Researcher: The target is the sensory transduction regulator from Mycobacteriales.

Target sequence: MSEPEDAATALINRAADLLTDVAEVTRAADGSLTLTYDGTRAAVRAVTLAPGLDVVSLTQVLAWDLPNTDELRADIERLAGGLSFGSVKRTTATDVTTDVLQHYSFPAGGLDDIPLLTVLHMVLASGSEMARGLTA

Starting minibinder: PSYRRSFSRRESLDERLARYVDEYDNESDEDEFEEVLWFFGNNLYELLRVFGRRYGDDLFKKFRPQFFDALDRFLEFLFD

Folding the sequences together gives this model.
Amino acid sequence: MSEPEDAATALINRAADLLTDVAEVTRAADGSLTLTYDGTRAAVRAVTLAPGLDVVSLTQVLAWDLPNTDELRADIERLAGGLSFGSVKRTTATDVTTDVLQHYSFPAGGLDDIPLLTVLHMVLASGSEMARGLTA
Amino acid sequence: PSYRRSFSRRESLDERLARYVDEYDNESDEDEFEEVLWFFGNNLYELLRVFGRRYGDDLFKKFRPQFFDALDRFLEFLFD
């Protein structure tokens, strides 16, 4: 007898297959995905929030080891306020240097392949654009 | 404005990414719930506009119900 694959595992497997069209995809030991997209690194995971409501969550590093100045703080707040999708933040408000992350979560379990990949790709591309704007 | 990197720490990007994901997972499922709430309240309309422009009417009509079915499931659990 085999056990049924849970919905979050099936969703992350689908996402992994689809994302190979746009990114280099690697499986992490915990079952999540690690991506290289346009010079950025991202992680993707899936979780069942409630029965029938499976969520995909993306974390993308946009910049790292930046001076944690007031100018950077203001720019990140401005970027965050202007996003149509996701959030962007510094990993620390107080350290001398900081990284900058994008996070996005969406209910993905009921989506066909095309809309699933489209949302993931749009968010990654938005993150890549922000990353280019943050670094020389 | 562009920013220059300070002296690089020894932790690799993959190690940082793993740490950031782990920190996010250790927060409650409420963070995911709040992000989904934000998606329906703020992102859905814009996504539907993008899908309509990108894929044309036929595919948009196929995909639109999938987002609203997800909304229905979310509302069902929110109020049950």
């Amino acid at each position: 007898m085999s056990e049924p694959e849970d919905a979050a595992t099936a969703l992350i497997n689908r996402a992994a297959d689809l994302l190979t069209d746009v990114a280099e995809v690697t499986r992490a030991a915990d079952g999540s995905l690690t991506l290289t997209y346009d010079g950025t690194r991202a992680a993707v995971r899936a979780v069942t929030l409630a029965p029938g409501l499976d969520v995909v969550s993306l974390t993308q590093v946009l910049a790292w080891d930046l001076p944690n100045t007031d100018e950077l703080r203001a720019d990140i707040e401005r970027l965050a306020g202007g996003l149509s999708f996701g959030s962007v933040k510094r990993t620390t408000a107080t350290d001398v240097t900081t990284d900058v992350l994008q996070h996005y979560s969406f209910p993905a379990g009921g989506l066909d392949d095309i809309p699933l990949l489209t949302v993931l790709h749009m968010v990654l591309a938005s993150g890549s654009e922000m990353a280019r704007g943050l670094t020389a | 404005p562009s920013y220059r990197r300070s002296f690089s720490r020894r932790e690799s990007l993959d190690e940082r990414l793993a740490r950031y994901v782990d920190e996010y997972d250790n927060e409650s499922d409420e963070d995911e719930f709040e992000e989904v709430l934000w998606f329906f309240g703020n992102n859905l309309y814009e996504l539907l506009r993008v899908f309509g422009r990108r894929y044309g009417d036929d595919l948009f009509k196929k995909f639109r119900p999938q987002f609203f079915d997800a909304l229905d499931r979310f509302l069902e659990f929110l109020f049950d």

Modeller: All structures and outcomes here are computed predictions, not measurements.

Researcher: What do the binder swaps R9Y and E46M do together?

Modeller: Predicted binding is essentially unchanged. In a binder loop, Y9 lacks the backbone hydrogen bond that R9 makes to the target's D65. In helix 2, M46 keeps the contact with target F85 but lets go of S84. The starting design remains the parent sequence, the one on which new swaps are made.

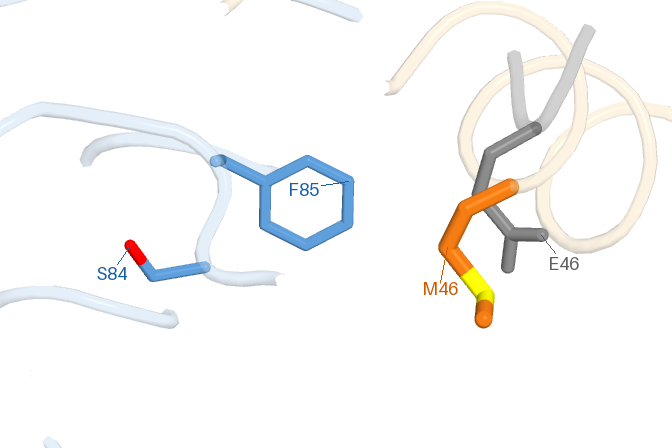
E46M beside target S84 and F85, with the old side chain gray, the new one orange and target residues blue. In every panel, a dashed line is a polar contact in that particular model; the text counts only contacts that most of the models share.

Researcher: How does a candidate with E32L and Y55F fare?

Modeller: It scores above the parent sequence and replaces it. In helix 2, E32 forms a salt bridge with target R45 and hydrogen bonds with S57 and S105. Leucine gives these up and lies against the target's V47 and L49. In the loop after that helix, F55 still meets target I114 and T118, without tyrosine's hydrogen bond to T118. Both sites may favor nonpolar contact, though neither swap can be credited alone.

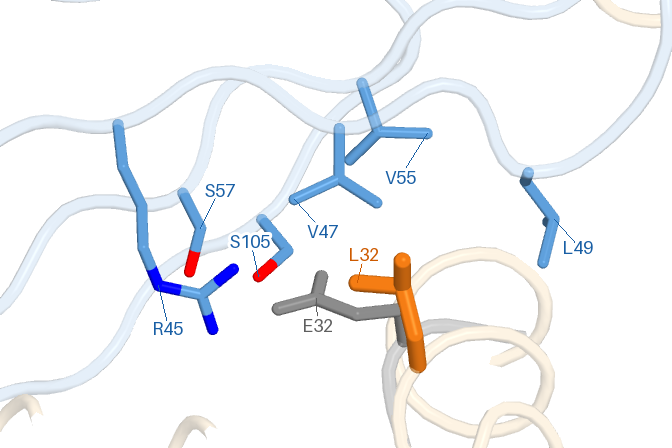
E32L with target R45, V47, L49, V55, S57 and S105.

Researcher: And P1L with F67V?

Modeller: The predicted effect is negative, so both are dropped. At the binder's N-terminus, leucine keeps the contact with target D75 and adds L79. In helix 3, F67 rests against target L111, P115 and V119, whereas valine only grazes L111. Uncovering that hydrophobic patch is the likelier cost.

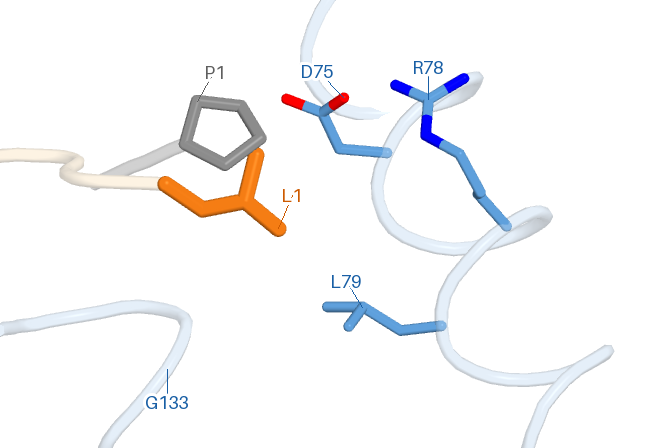
P1L near target D75, R78, L79 and G133.

Researcher: What about reversing a charge with E35K?

Modeller: The candidate scores level with the parent sequence, which stays. This helix 2 glutamate hydrogen-bonds to target S105. Lysine still touches S105 but bonds to H103 instead. Either charge seems acceptable beside these polar strand residues.

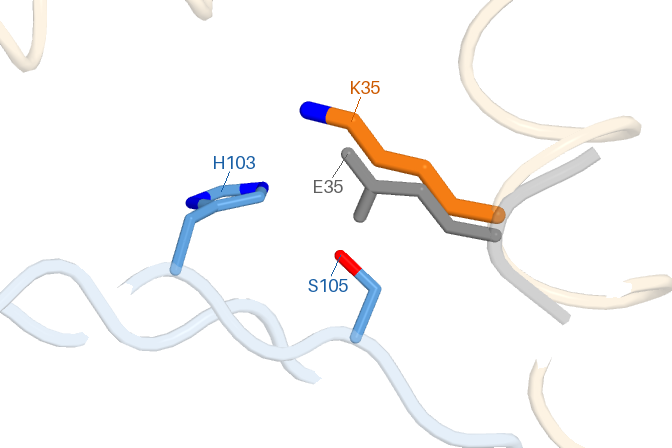
E35K beside target H103 and S105.

Researcher: Suppose R9Y is paired with V50F.

Modeller: Predicted binding is weaker, and the pair is set aside. In this parent sequence, R9 forms salt bridges with target D65 and D99, while tyrosine finds no lasting partner. In helix 2, F50 meets target M122 just as valine does. Lost charge pairing or added bulk could be responsible, though R9Y passes without a net penalty in its earlier pairing.

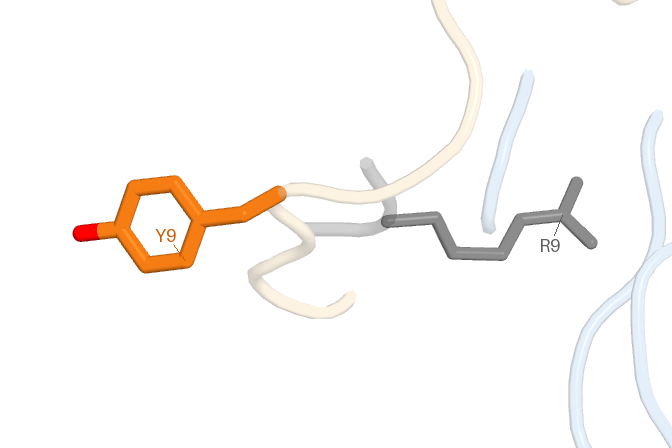
R9Y, with the old binder overlaid on the new pose and no target residue near enough to show.

Researcher: What comes of S2D and N43D?

Modeller: The predicted effect is neutral, and neither is kept. Aspartate at binder position 2 loses serine's contacts with target T135 and A136. In helix 2, D43 behaves like the similarly shaped asparagine, touching target F85 and hydrogen-bonding to Y104.

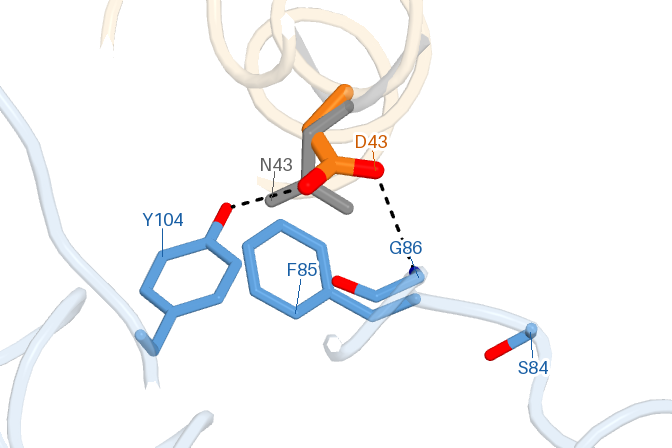
N43D with target S84, F85, G86 and Y104.

Researcher: How about L47Y with F74V?

Modeller: This candidate scores below the parent sequence and is discarded. Binder L47, in helix 2, touches target V119 and M122. Tyrosine keeps those, adds F85 and hydrogen-bonds to Y104. In helix 3, the smaller V74 still reaches target L53. Elsewhere, binder L32 leaves target V47 and L49, so a local gain may be outweighed by a poorer overall fit.

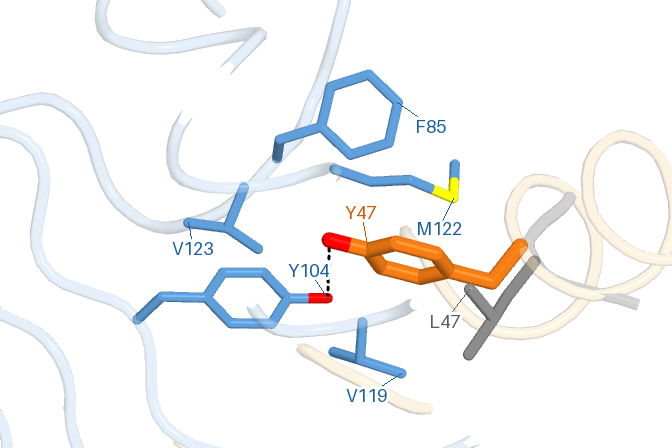
L47Y among target F85, Y104, V119, M122 and V123.

Researcher: What does R16F do in helix 1?

Modeller: Predicted binding holds steady, so arginine stays. R16 lies against target W64 and forms salt bridges with D65 and D99. Phenylalanine trades the bridges for contact with V61, W64, D99 and L101, while binder Y20 loses its hydrogen bond to D99. The gains and losses appear to cancel.

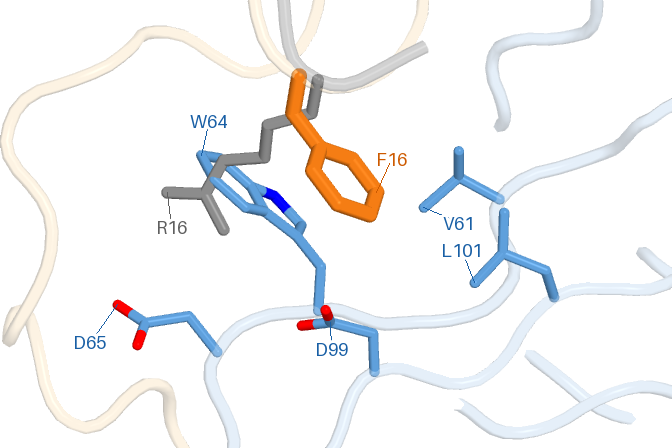
R16F with target V61, W64, D65, D99 and L101.

Researcher: And D25F, further along that helix?

Modeller: Predicted binding is stronger, and this becomes the parent sequence. Aspartate contacts only target R45, through a salt bridge. The phenylalanine spreads across the target's S32, A43, V44, R45 and S57, and its backbone hydrogen-bonds to R45. Neighboring binder Y24 also gains target K89 and L101. Covering this strand surface with a ring seems worth more than the charge pair.

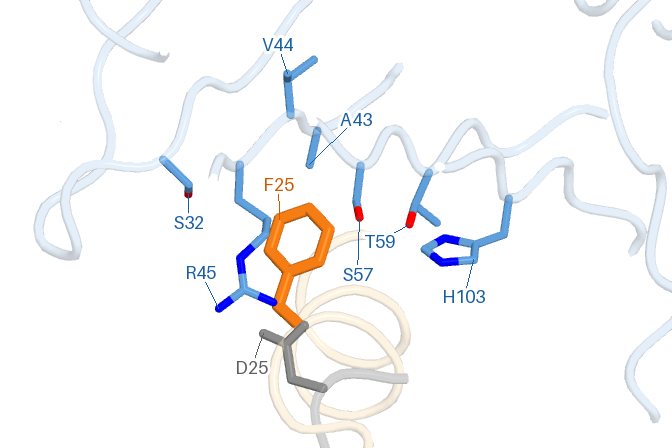
D25F with target S32, A43, V44, R45, S57, T59 and H103.

Researcher: What happens with N43I and F51E?

Modeller: The predicted effect is strongly negative, so neither carries forward. Isoleucine cannot make N43's side-chain hydrogen bond to target Y104 and loses touch with the target. In helix 2, F51 covers target P115, T118 and V119, while glutamate holds none of them. A charge probably suits that largely nonpolar helix face poorly, but both swaps may contribute.

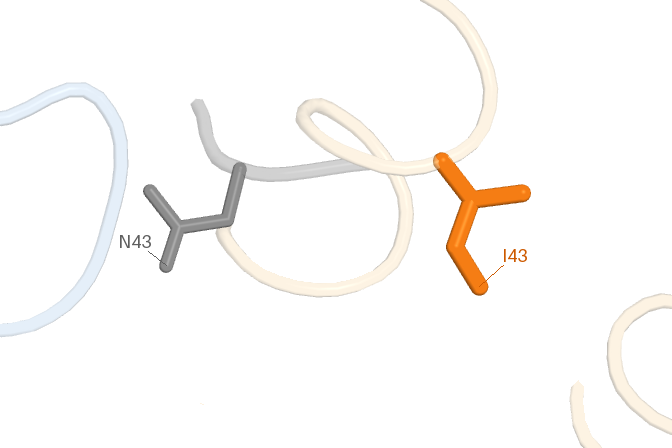
N43I, with the old binder superimposed on the new pose and no target residue close enough to draw.

Researcher: How does P1M compare?

Modeller: It scores about even with the parent sequence and is not adopted. Methionine touches target D75 as proline does, so the longer side chain seems to add little at the binder's tip.

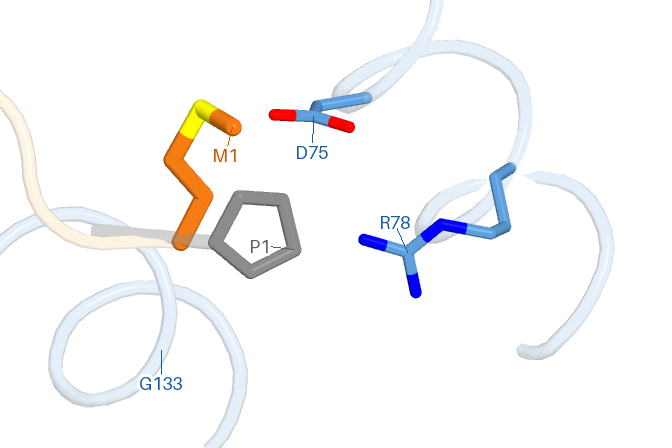
P1M near target D75, R78 and G133.

Researcher: What is predicted for Y3R with F74H?

Modeller: Much weaker binding, and the parent sequence stands. From the binder's N-terminal loop, Y3 nestles against target L66, L72, D75 and L134. It hydrogen-bonds to D75 and to the backbones of E71 and L134. Arginine sustains none of this, while H74 preserves phenylalanine's contact with target L53. That points toward position 3, without isolating it.

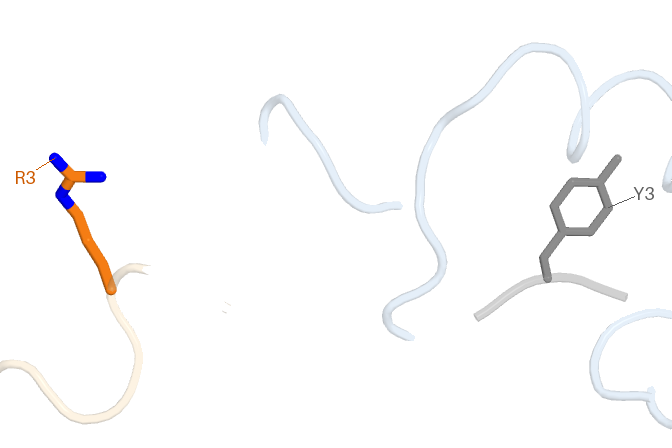
Y3R, with the old binder laid over the new pose and no target residue within drawing range.

Researcher: And S6A, in the same loop?

Modeller: It scores below the parent sequence, so serine is retained. Both residues make the same backbone hydrogen bond with target D65, so the local contacts do not explain the drop. Binder R16 does lose touch with target W64 and D99, which may reflect a wider shift.

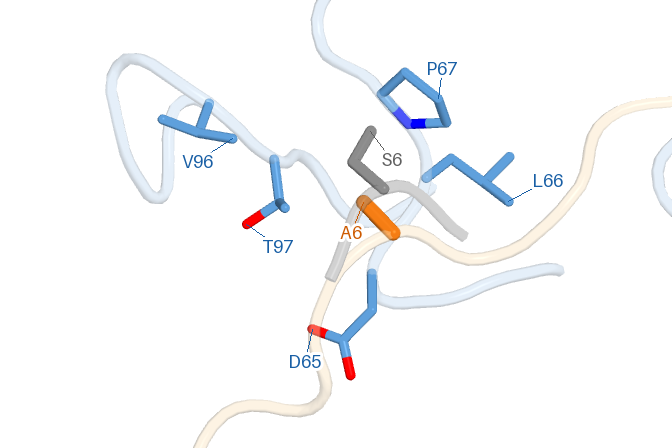
S6A with target D65, L66, P67, V96 and T97.

Researcher: What about R9M together with F51Q?

Modeller: The candidate falls far below the parent sequence and is dropped. Neither arginine nor methionine at binder position 9 has a persistent target contact here. Q51 merely brushes target P115 and T118 and loses V119. Both polar replacements of F51 thus come with large predicted losses, which suggests a need for hydrophobic bulk, although each has a companion swap.

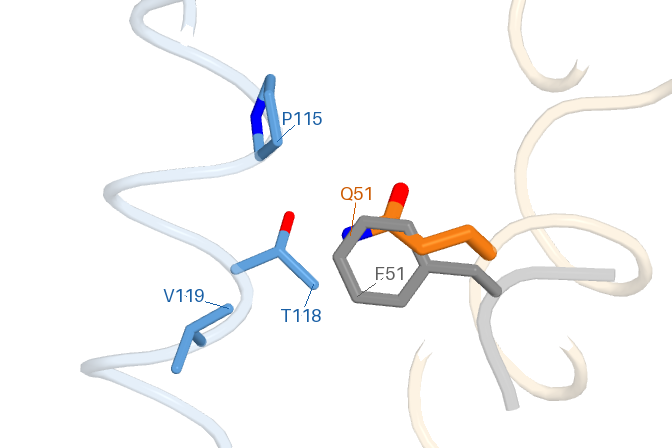
F51Q facing target P115, T118 and V119.

Researcher: How do P1F and Y20H fare?

Modeller: Their predicted effect is negative, and neither is kept. F1 loses proline's contact with target D75. In helix 1, Y20 lies against target T91, D99 and L101 and hydrogen-bonds to D99. The smaller histidine keeps that bond but otherwise touches only T91 and L101. Either loss could matter.

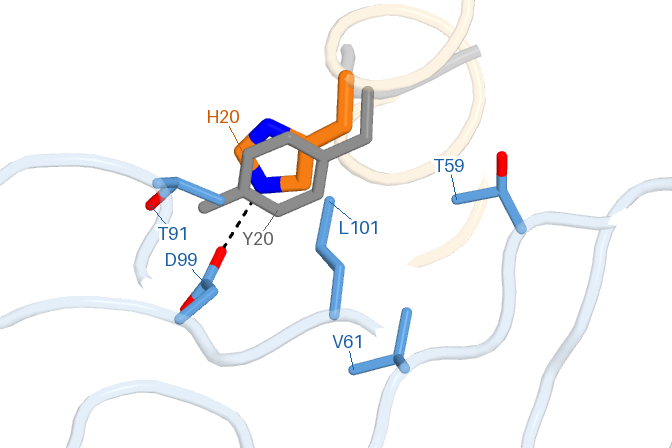
Y20H with target T59, V61, T91, D99 and L101.

Researcher: What does R5T change?

Modeller: Predicted binding weakens, so arginine remains. In the N-terminal loop, R5 lies along target W64 and D65 and hydrogen-bonds to W64's backbone. Threonine, probably too short to reach, makes no stable contact. Binder Y3 also slips off target L66.

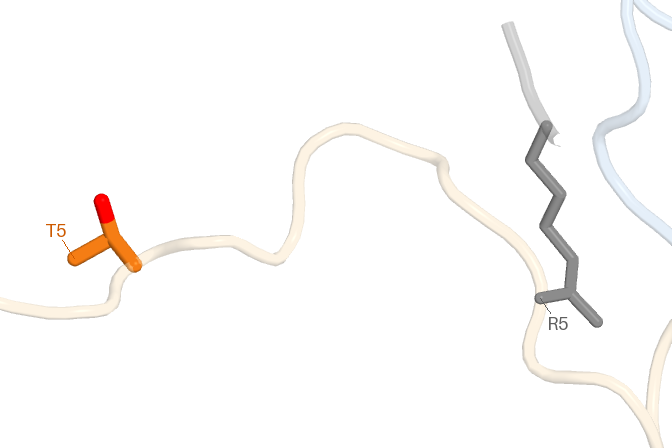
R5T, with the old binder overlaid on the new pose and no target residue near enough to appear.

Researcher: And Y3F combined with Y20V?

Modeller: That candidate scores below the parent sequence and is not taken up. F3 lacks only tyrosine's hydroxyl, yet it loses all steady contact with the target. V20 retains target L101 but loses T91 and the hydrogen bond to D99. The ring alone may be insufficient at position 3, though the second swap clouds that reading.

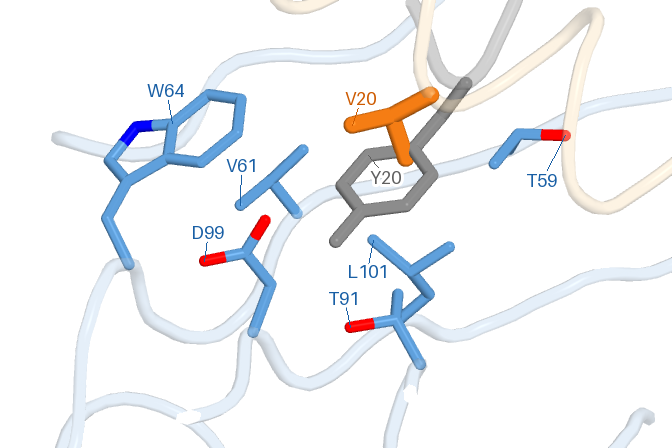
Y20V with target T59, V61, W64, T91, D99 and L101.

Researcher: What about Y3S alone?

Modeller: The predicted effect is negative, leaving the parent sequence in place. Serine offers a hydroxyl without a ring and holds none of tyrosine's contacts around target L72, D75 and L134. This single swap shows that Y3 matters to the prediction. Alongside the arginine and phenylalanine variants, it suggests that ring and hydroxyl work together.

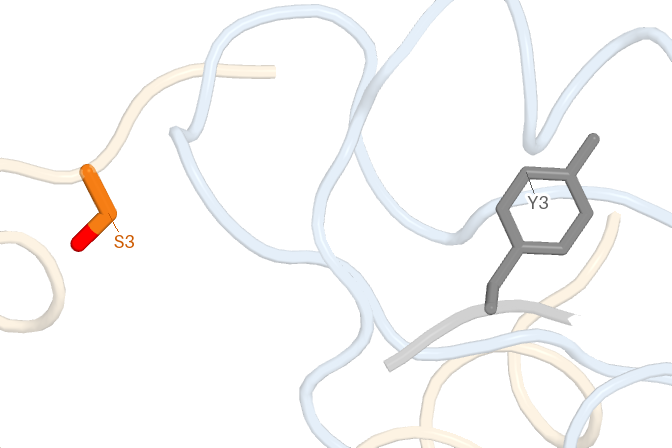
Y3S, with the old binder superimposed on the new pose and no target residue close enough to show.

Researcher: Which design is best overall?

Modeller: The one carrying E32L, Y55F and D25F. It scores far above the starting design, and its interface is predicted with confidence.

Its sequence is: PSYRRSFSRRESLDERLARYVDEYFNESDEDLFEEVLWFFGNNLYELLRVFGRRFGDDLFKKFRPQFFDALDRFLEFLFD

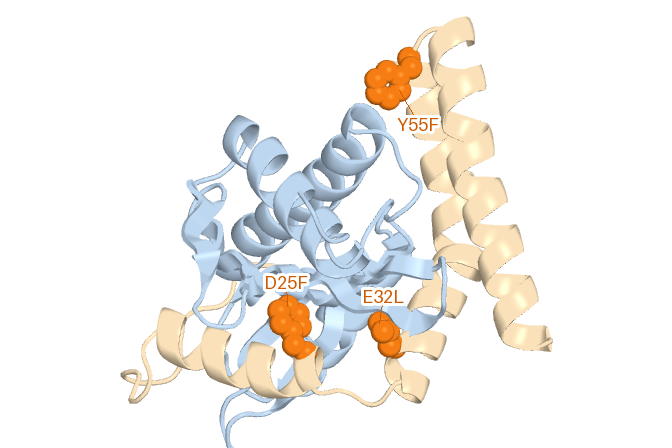
The whole final complex, with the target pale blue, the binder pale orange and side chains that differ from the start as orange spheres.

Researcher: So what does this target want from a binder?

Modeller: The predictions favor broad nonpolar coverage supported by well-placed polar groups. On the target's strands, they favor an aromatic ring at binder position 25, beside target A43 and R45. Leucine at 32, near target L49, and phenylalanine at 55, near I114 and T118, are favored as a pair. Large hydrophobic side chains at binder 51 and 67 appear to suit the target helix around P115 and V119.

In the N-terminal loop, the predictions favor tyrosine at 3 between target L72, D75 and L134, a long arginine at 5 beside W64, and serine over alanine at 6. With less certainty, they favor tyrosine at binder 20 and a hydrogen-bonding side chain at 43, facing target D99 and Y104 respectively. Binder positions 16 and 35 tolerate the swaps tried.

They argue against polar or charged residues at 51, against replacing Y3 or shortening R5, and probably against shrinking the rings at 20 and 67. They also caution against assuming a salt bridge is the best use of a position, since those to target R45 from binder 25 and 32 both disappear as predicted binding strengthens.